# Exploring an antibody interface with a sulfur carrier protein

The target is the molybdopterin synthase sulfur carrier subunit from the Terrabacteria group. The site spans a largely helical surface and neighboring loops, mixing hydrophobic side chains with polar and acidic ones.

Target sequence: MVTLRLFASVREIAGQNQIDFHAQTVGEVIQLAVEKFGTDFASILPVCRIWVNGNPAHEDDEVFDGDEVAILPPVSGGA

Starting antibody Fv: VH: EVQLQQSGAELVRPGSSVKISCKGSGYKSSLYYFNWVKQRPGQGLEWIGQILMVNGETNYNGKFKGKATLTADKSSSTAYMQLSSLTSEDSAVYFCASVSLLKAFEMDFWGQGTSVTVSS VL: DIVLTQSPASLTVSLGQRATISCRASESVVLLGVSLLHWYQQKPGQPPKLLIYRASELASGIPARFSGSGSRTDFTLTINPVEADDVATYYCQQSLFGSLTFGGGTKLEIK

The predicted pose of the binder on its target:
Amino acid sequence: MVTLRLFASVREIAGQNQIDFHAQTVGEVIQLAVEKFGTDFASILPVCRIWVNGNPAHEDDEVFDGDEVAILPPVSGGA
Amino acid sequence: EVQLQQSGAELVRPGSSVKISCKGSGYKSSLYYFNWVKQRPGQGLEWIGQILMVNGETNYNGKFKGKATLTADKSSSTAYMQLSSLTSEDSAVYFCASVSLLKAFEMDFWGQGTSVTVSS
Amino acid sequence: DIVLTQSPASLTVSLGQRATISCRASESVVLLGVSLLHWYQQKPGQPPKLLIYRASELASGIPARFSGSGSRTDFTLTINPVEADDVATYYCQQSLFGSLTFGGGTKLEIK
Repeated sequence: MVTLRLFASVREIAGQNQIDFHAQTVGEVIQLAVEKFGTDFASILPVCRIWVNGNPAHEDDEVFDGDEVAILPPVSGGA
Repeated sequence: EVQLQQSGAELVRPGSSVKISCKGSGYKSSLYYFNWVKQRPGQGLEWIGQILMVNGETNYNGKFKGKATLTADKSSSTAYMQLSSLTSEDSAVYFCASVSLLKAFEMDFWGQGTSVTVSS
Repeated sequence: DIVLTQSPASLTVSLGQRATISCRASESVVLLGVSLLHWYQQKPGQPPKLLIYRASELASGIPARFSGSGSRTDFTLTINPVEADDVATYYCQQSLFGSLTFGGGTKLEIK
């Protein structure tokens, strides 16, 4: 099981701070999250960062049992 | 590299329907929106709506609700737009464009456009 | 709906000069501190091409003579220096909450 951690505004939109998924890649974790939390959740992802175990991640990156995937909103405004 | 190939030009009669397609290649996942954009001759760009490939969810410009219907085939990375009850106002070039959900606005891909001509 | 107003509707500049195009949004286009305002170039008979995203980020393969600036509701595309290949129509577009709108366009001509 892979744990998805949700922070700040992402947590508020999802209505919870974490969820476990059975997945093999970062992309699969995100796909399951979009299916679970819906369009409002999907709409903020373009401004978020995705990390696995504290490191920047790519959708092709593999995930294993016990891994943590995090969706992090921006900490300061870009413009 | 992502590429979008649209279906060919359509000449149709008023009151009929038309369905045009946009086939994507080079995607590694279904985490993309396909957007549809209308452009009448000599006019600007007008957003019609979008479909998220991963779950098939759609969002429409209110002006096109009832006019446009967006569907997708996830397994072939193909989006479709059906335009119903055609009038001369629907004569335009229709573009599809894709935007990655995870790398949003880093790259933007457009199809070549599909000309729809509504003629009596 | 967020209305985007571009100005001018058209402009004519000399080769090597600076072109400046304005886009004003009827309300803020900022999500979580990020400006969701983008710029496209369209040449006749071609699809639009992304130039600038998130107000100021240069798209892949776009020359550094294109730049974007602005915040919240007021945004600017700058082309400096203008080259012959820049003859086109330019559009701003916002993507706040997945509800997209385009500006009316600005036609750039070389005299």

All structures and binding effects here are computed, and however reasonable they look, none has been measured. Numbering runs sequentially along each chain, without an antibody numbering scheme.

Initially, heavy-chain CDR-H1 meets target Q31, E59 and D60, CDR-H2 lies by V34, and CDR-H3 covers L45 and P46. Light-chain CDR-L1 surrounds target V47. Each mutant is built on and compared with the incumbent, the best design so far.

## Heavy-chain L31W + N55F

Q: What do aromatics do in CDR-H1 and CDR-H2?

A: Predicted affinity falls sharply. Heavy-chain L31 nestles against target G27, I30 and Q31, while heavy-chain N55 grazes target V34. The mutant cannot be placed reliably, possibly because the rings need too much room.

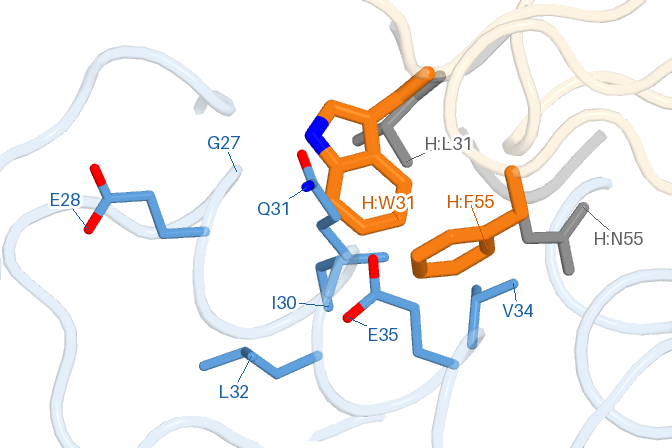
Heavy-chain L31W + N55F overlaid on the earlier pose, with old side chains gray, new ones orange and target residues, including Q31 and V34, blue. These views use one predicted model apiece and draw its polar contacts as dashes; the text goes by what most predictions agree on, which may be fewer bonds.

## Heavy-chain S30T + F105Y

Q: Do an added methyl and hydroxyl matter?

A: The modelled interaction gets stronger, making this the incumbent. Heavy-chain S30 only brushes target Q31, whereas threonine hydrogen-bonds to it through backbone and side chain. That gain plausibly outweighs the packing on target P46 lost with heavy-chain F105Y.

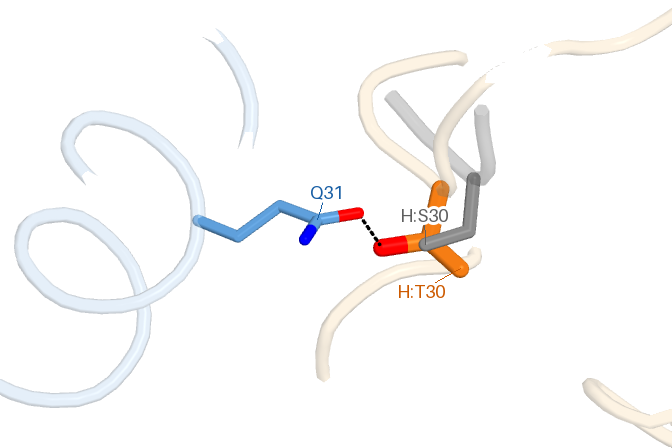
Heavy-chain S30T beside target Q31.

## Heavy-chain Y105H + light-chain G33L

Q: How do histidine in CDR-H3 and leucine in CDR-L1 fare?

A: Computed binding goes down. Histidine skims target P46, where tyrosine has no steady contact. Leucine trades glycine's faint contact with target G78 and A79 for packing against V75. Losing glycine's flexibility may cost more than this earns.

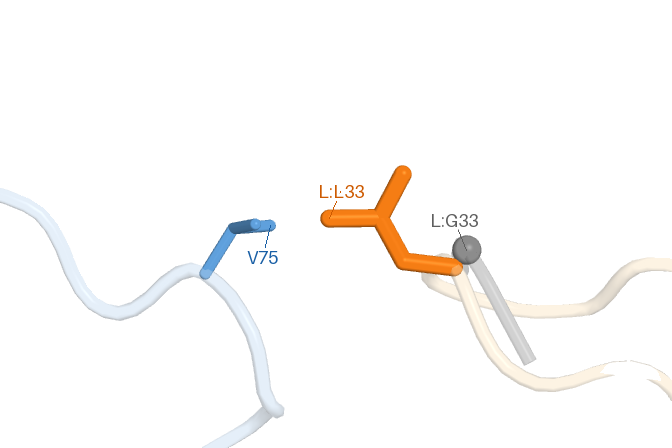
Light-chain G33L beside target V75.

## Heavy-chain L31R + L102R

Q: What if arginines replace these interface leucines?

A: This is expected to hurt badly, and no dependable pose emerges. Heavy-chain L31 and L102 rest against target I30 and I50, respectively. Despite nearby target E59, these hydrophobic spots probably suit long, charged side chains poorly.

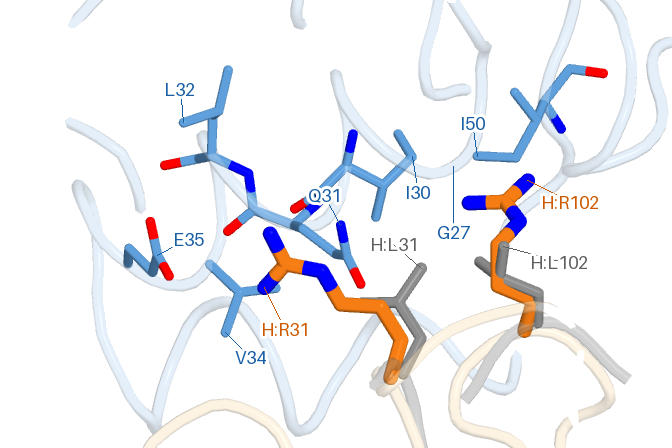
Heavy-chain L31R + L102R overlaid on the earlier pose, near target I30, Q31 and I50.

## Heavy-chain L101M + light-chain L32I

Q: What about swapping leucines for other hydrophobic residues?

A: The mutant is far less likely to bind, by the model. Heavy-chain L101 lightly contacts the target around L45, and light-chain L32 fits against target S9, V47 and P74. Shape may matter, but the mutant's placement is too uncertain to tell.

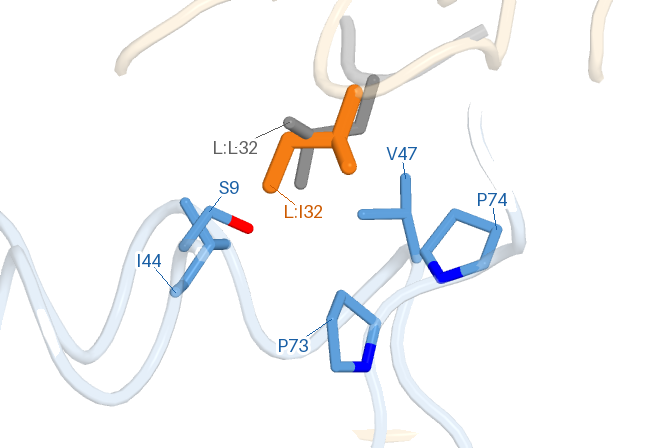
Light-chain L32I with target S9, V47 and P74.

## Heavy-chain S29G + N55I

Q: What follows from removing these polar side chains?

A: Predicted affinity holds about level, and the incumbent stays. Glycine loses serine's hydrogen bond to target E59, while isoleucine turns asparagine's glancing contact into packing on target V34, E35 and G38. These effects may cancel.

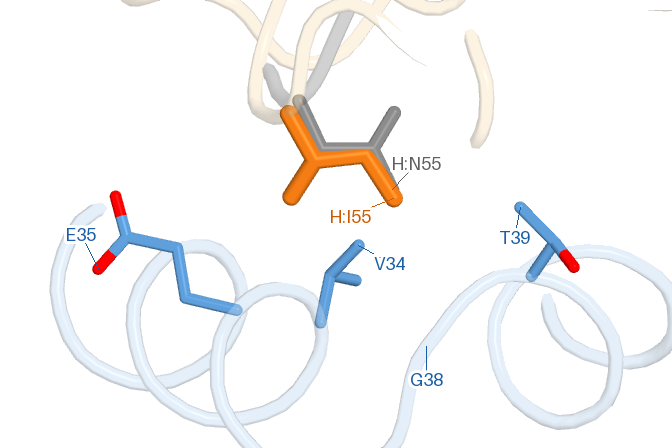
Heavy-chain N55I with target V34, E35 and G38.

## Heavy-chain K28T + light-chain L32F

Q: How does dropping a charge and adding a ring play out?

A: The modelled interaction gets weaker. Threonine exchanges lysine's salt bridge with target D60 for a hydrogen bond to E59. Phenylalanine keeps leucine's partners and adds target I44, so the missing bridge is a reasonable suspect.

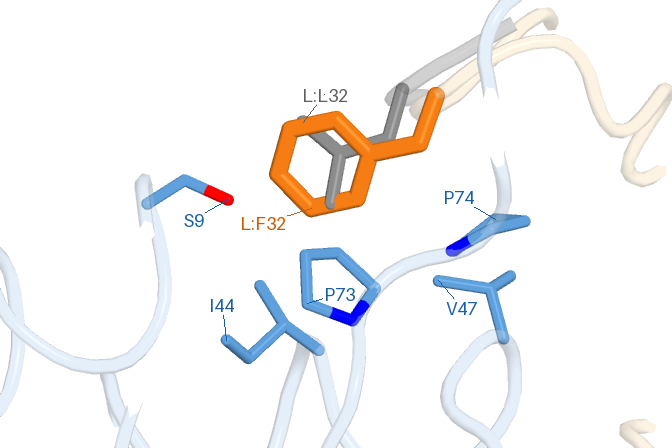
Light-chain L32F among target S9, I44, V47 and P74.

## Heavy-chain L52Y + light-chain G33P

Q: What happens with tyrosine in CDR-H2 and proline in CDR-L1?

A: Computed binding goes down steeply, leaving no trustworthy pose. The original leucine just reaches target V34 and A42, and the glycine skims the target's tail. Extra bulk or a constrained backbone could be responsible.

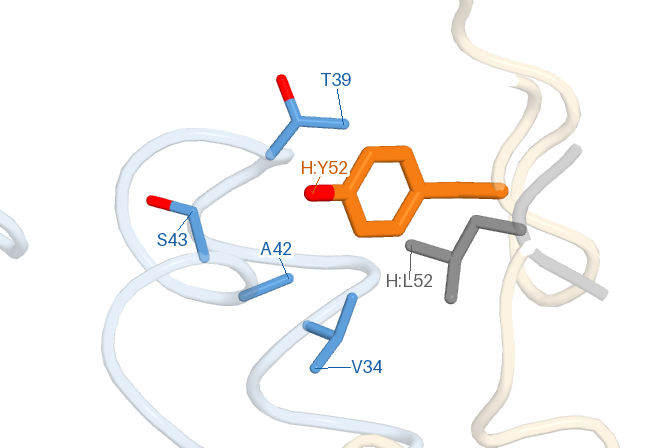
Heavy-chain L52Y near target V34 and A42.

## Heavy-chain K28Y + S29R

Q: What if CDR-H1's positive charge moves along one position?

A: Predicted affinity falls. Tyrosine lies against target G27, E59 and D60 and hydrogen-bonds to E59's backbone, but arginine finds no steady partner. Losing lysine's salt bridge to target D60 and serine's bond to E59 probably outweighs the gains.

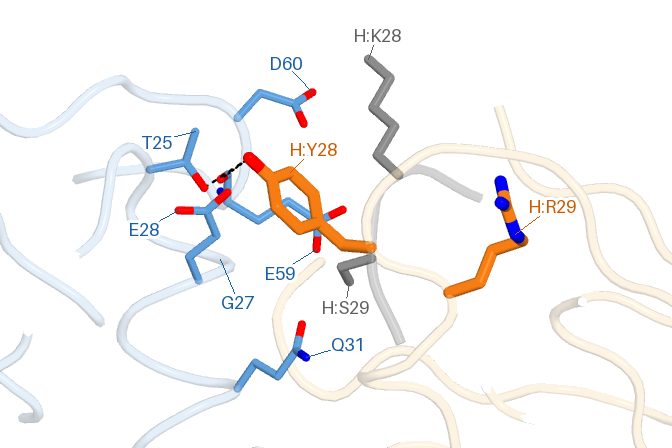
Heavy-chain K28Y + S29R near target G27, E59 and D60.

## Heavy-chain L31N + L101V

Q: How do asparagine and valine compare with leucine?

A: By the model, binding becomes much less likely. Asparagine hydrogen-bonds to target G27, Q31 and E59, and valine firms up contact with target L45. Burying an amide in leucine's place may be costly, and packing on target I44, P46 and P74 is lost elsewhere.

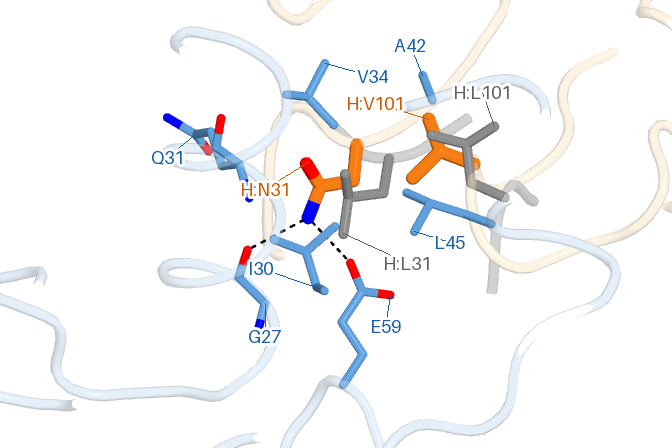
Heavy-chain L31N + L101V with target G27, Q31, L45 and E59.

## Light-chain L31W + G33R

Q: What do larger side chains do in CDR-L1?

A: They are expected to hurt considerably. Tryptophan keeps target I44 but trades V47 for S43, while arginine reaches target V75. Light-chain L32 also loses target V47, suggesting a disrupted hydrophobic cluster.

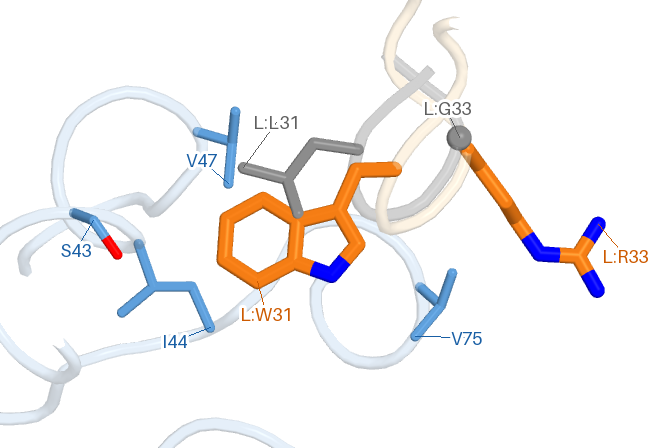
Light-chain L31W + G33R with target S43, I44, V47 and V75.

## Light-chain L32Y + F97Y

Q: How do tyrosines fare in CDR-L1 and CDR-L3?

A: Computed binding goes down. Light-chain Y32 gains a hydrogen bond to target S9 and contact with I44, but gives up V47, perhaps a poor exchange. Light-chain position 97 grazes target S43 either way.

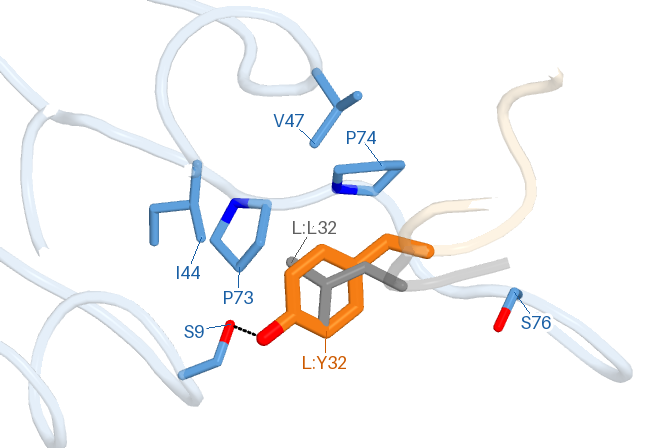
Light-chain L32Y near target S9, I44 and V47.

## Heavy-chain K103A + light-chain L32V

Q: What does trimming these side chains do?

A: It weakens the modelled interaction. Alanine brushes target P46 instead of lysine's H58. Valine retains target V47 and P74 but swaps S9 for I44, and may fit less well than leucine.

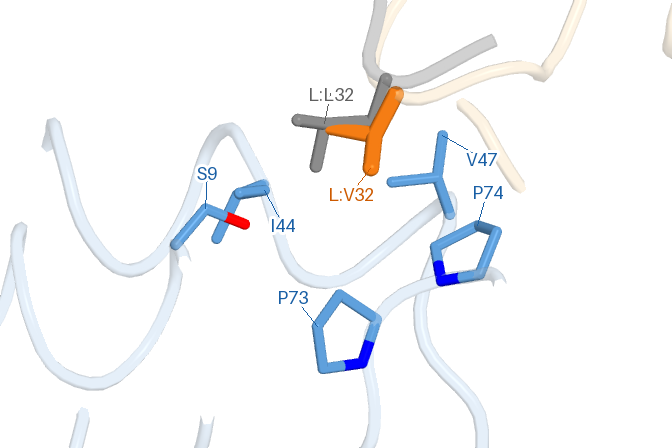
Light-chain L32V near target S9, I44 and V47.

## Heavy-chain Y33H + light-chain L31F

Q: What comes of shrinking one ring and introducing another?

A: Predicted affinity falls a long way. Histidine loses tyrosine's faint contact with target A42, while phenylalanine keeps leucine's partners, target I44 and V47. The contacts do not explain so large a drop.

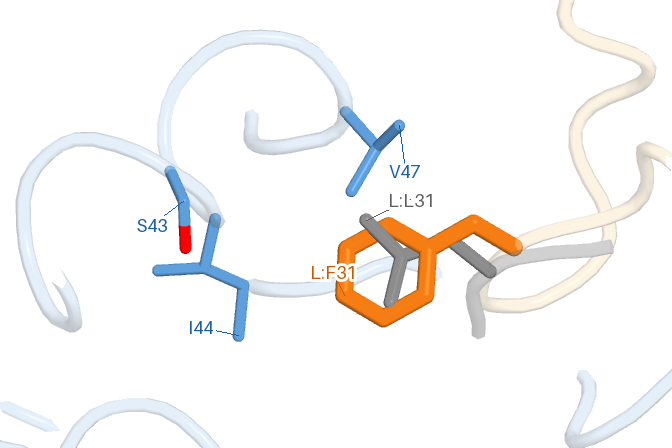
Light-chain L31F beside target I44 and V47.

## Heavy-chain D108T + light-chain A55E

Q: What if CDR-H3 loses an acid and CDR-L2 gains one?

A: The pair is expected to help, and this mutant becomes the incumbent. Neither position steadily touches the target before or after, so any benefit is presumably indirect.

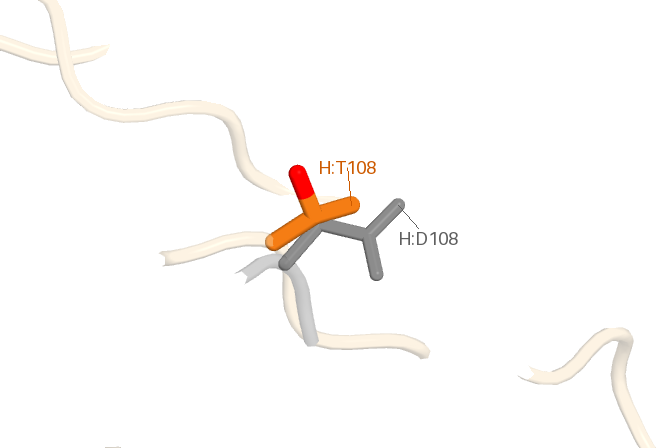
Heavy-chain D108T, with no target residue close enough to draw.

## Heavy-chain L31R + E57D

Q: How does arginine fare alongside a shorter CDR-H2 acid?

A: The modelled interaction gets much weaker. Arginine hydrogen-bonds to target G27's backbone but loses leucine's contact with I30, and aspartate drops glutamate's bond to target T39. The pose shifts and neighboring contacts break, suggesting heavy-chain L31 helps seat the antibody.

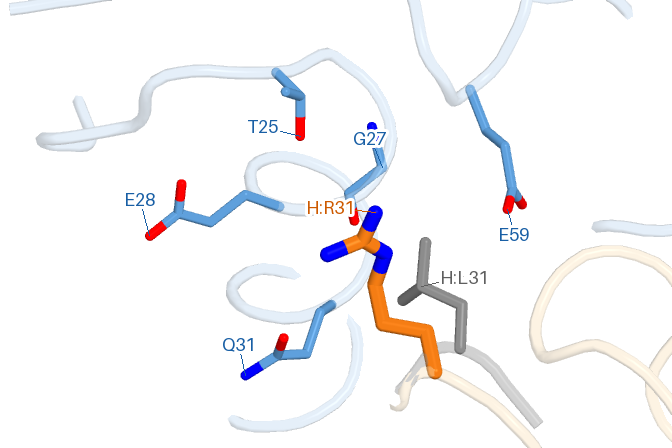
Heavy-chain L31R near target G27 and Q31, with the old binder overlaid on the new pose.

## Light-chain S35T + L100M

Q: Do conservative mutations in CDR-L1 and CDR-L3 register?

A: Predicted affinity rises, and both carry forward in a new incumbent. Neither position has a steady target contact in either form. Heavy-chain framework residue K74 gains a salt bridge to target E35, which may contribute, although it also appears with the unsuccessful heavy-chain K28Y + S29R.

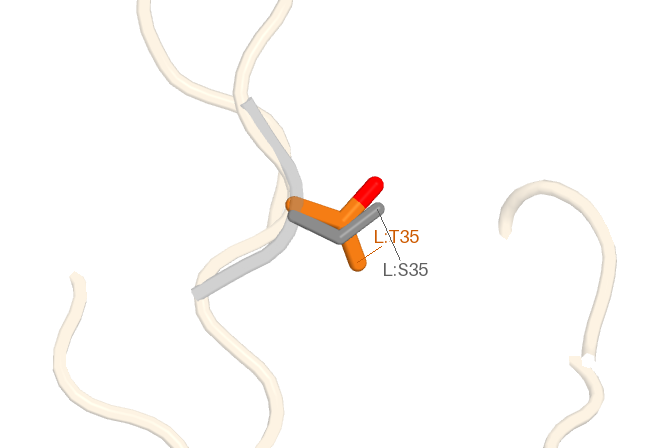
Light-chain S35T, with no target residue within drawing range.

## Heavy-chain S29K + light-chain L32I

Q: What happens when this isoleucine is paired with a CDR-H1 lysine?

A: Computed binding goes down sharply. Lysine forfeits serine's hydrogen bond to target E59, and isoleucine loses leucine's contact with target S9. Heavy-chain T30's backbone bond to target Q31 and heavy-chain N55's bond to target T39 also vanish, suggesting wider disruption.

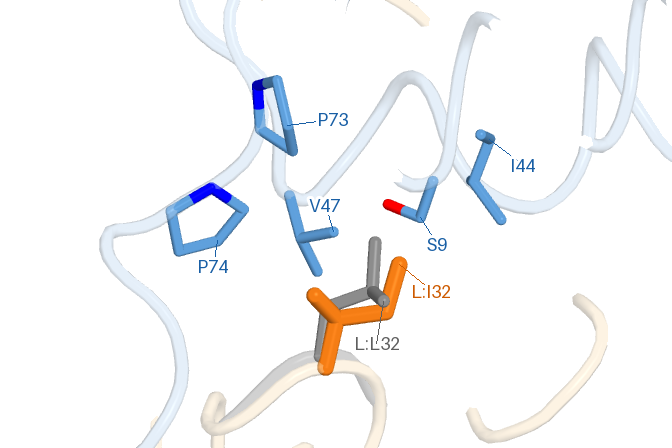
Light-chain L32I among target S9, I44, V47 and P74.

## The resulting design

The best design combines heavy-chain S30T + F105Y + D108T with light-chain S35T + A55E + L100M. Its predicted binding is far stronger than the starting antibody's, and its interface is modelled with confidence. The mutations arrive in pairs, so none earns individual credit.

Final sequence: VH: EVQLQQSGAELVRPGSSVKISCKGSGYKSTLYYFNWVKQRPGQGLEWIGQILMVNGETNYNGKFKGKATLTADKSSSTAYMQLSSLTSEDSAVYFCASVSLLKAYEMTFWGQGTSVTVSS VL: DIVLTQSPASLTVSLGQRATISCRASESVVLLGVTLLHWYQQKPGQPPKLLIYRESELASGIPARFSGSGSRTDFTLTINPVEADDVATYYCQQSLFGSMTFGGGTKLEIK

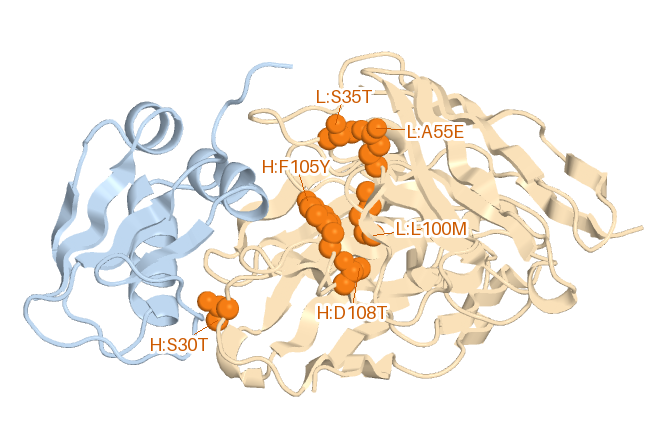
The final complex, with the target pale blue, the antibody pale orange and mutated side chains as orange spheres.

## What this target wants

The predictions favor precise polar contacts from CDR-H1: heavy-chain K28 for a salt bridge with target D60, and the small hydroxyl residues heavy-chain S29 and T30 for hydrogen bonds to target E59 and Q31. Heavy-chain N55 and K74 add polar links to target T39 and E35.

For packing, they favor aliphatic side chains. Heavy-chain L31, V54, L101 and L102 meet target I30, V34, L45 and I50, respectively, while heavy-chain A104 and the aromatic Y105 cover target P46. Light-chain L31, L32, V34 and L36 gather around target V47.

The predictions argue against replacing heavy-chain L31 or light-chain L31, L32 and G33. Every mutant altering them loses computed binding, though always with a second mutation present. Avoid trading those leucines for bulk, charge or extra hydrogen bonds, and treat even isoleucine with caution. The favored mutations leave this core intact and make modest changes around it.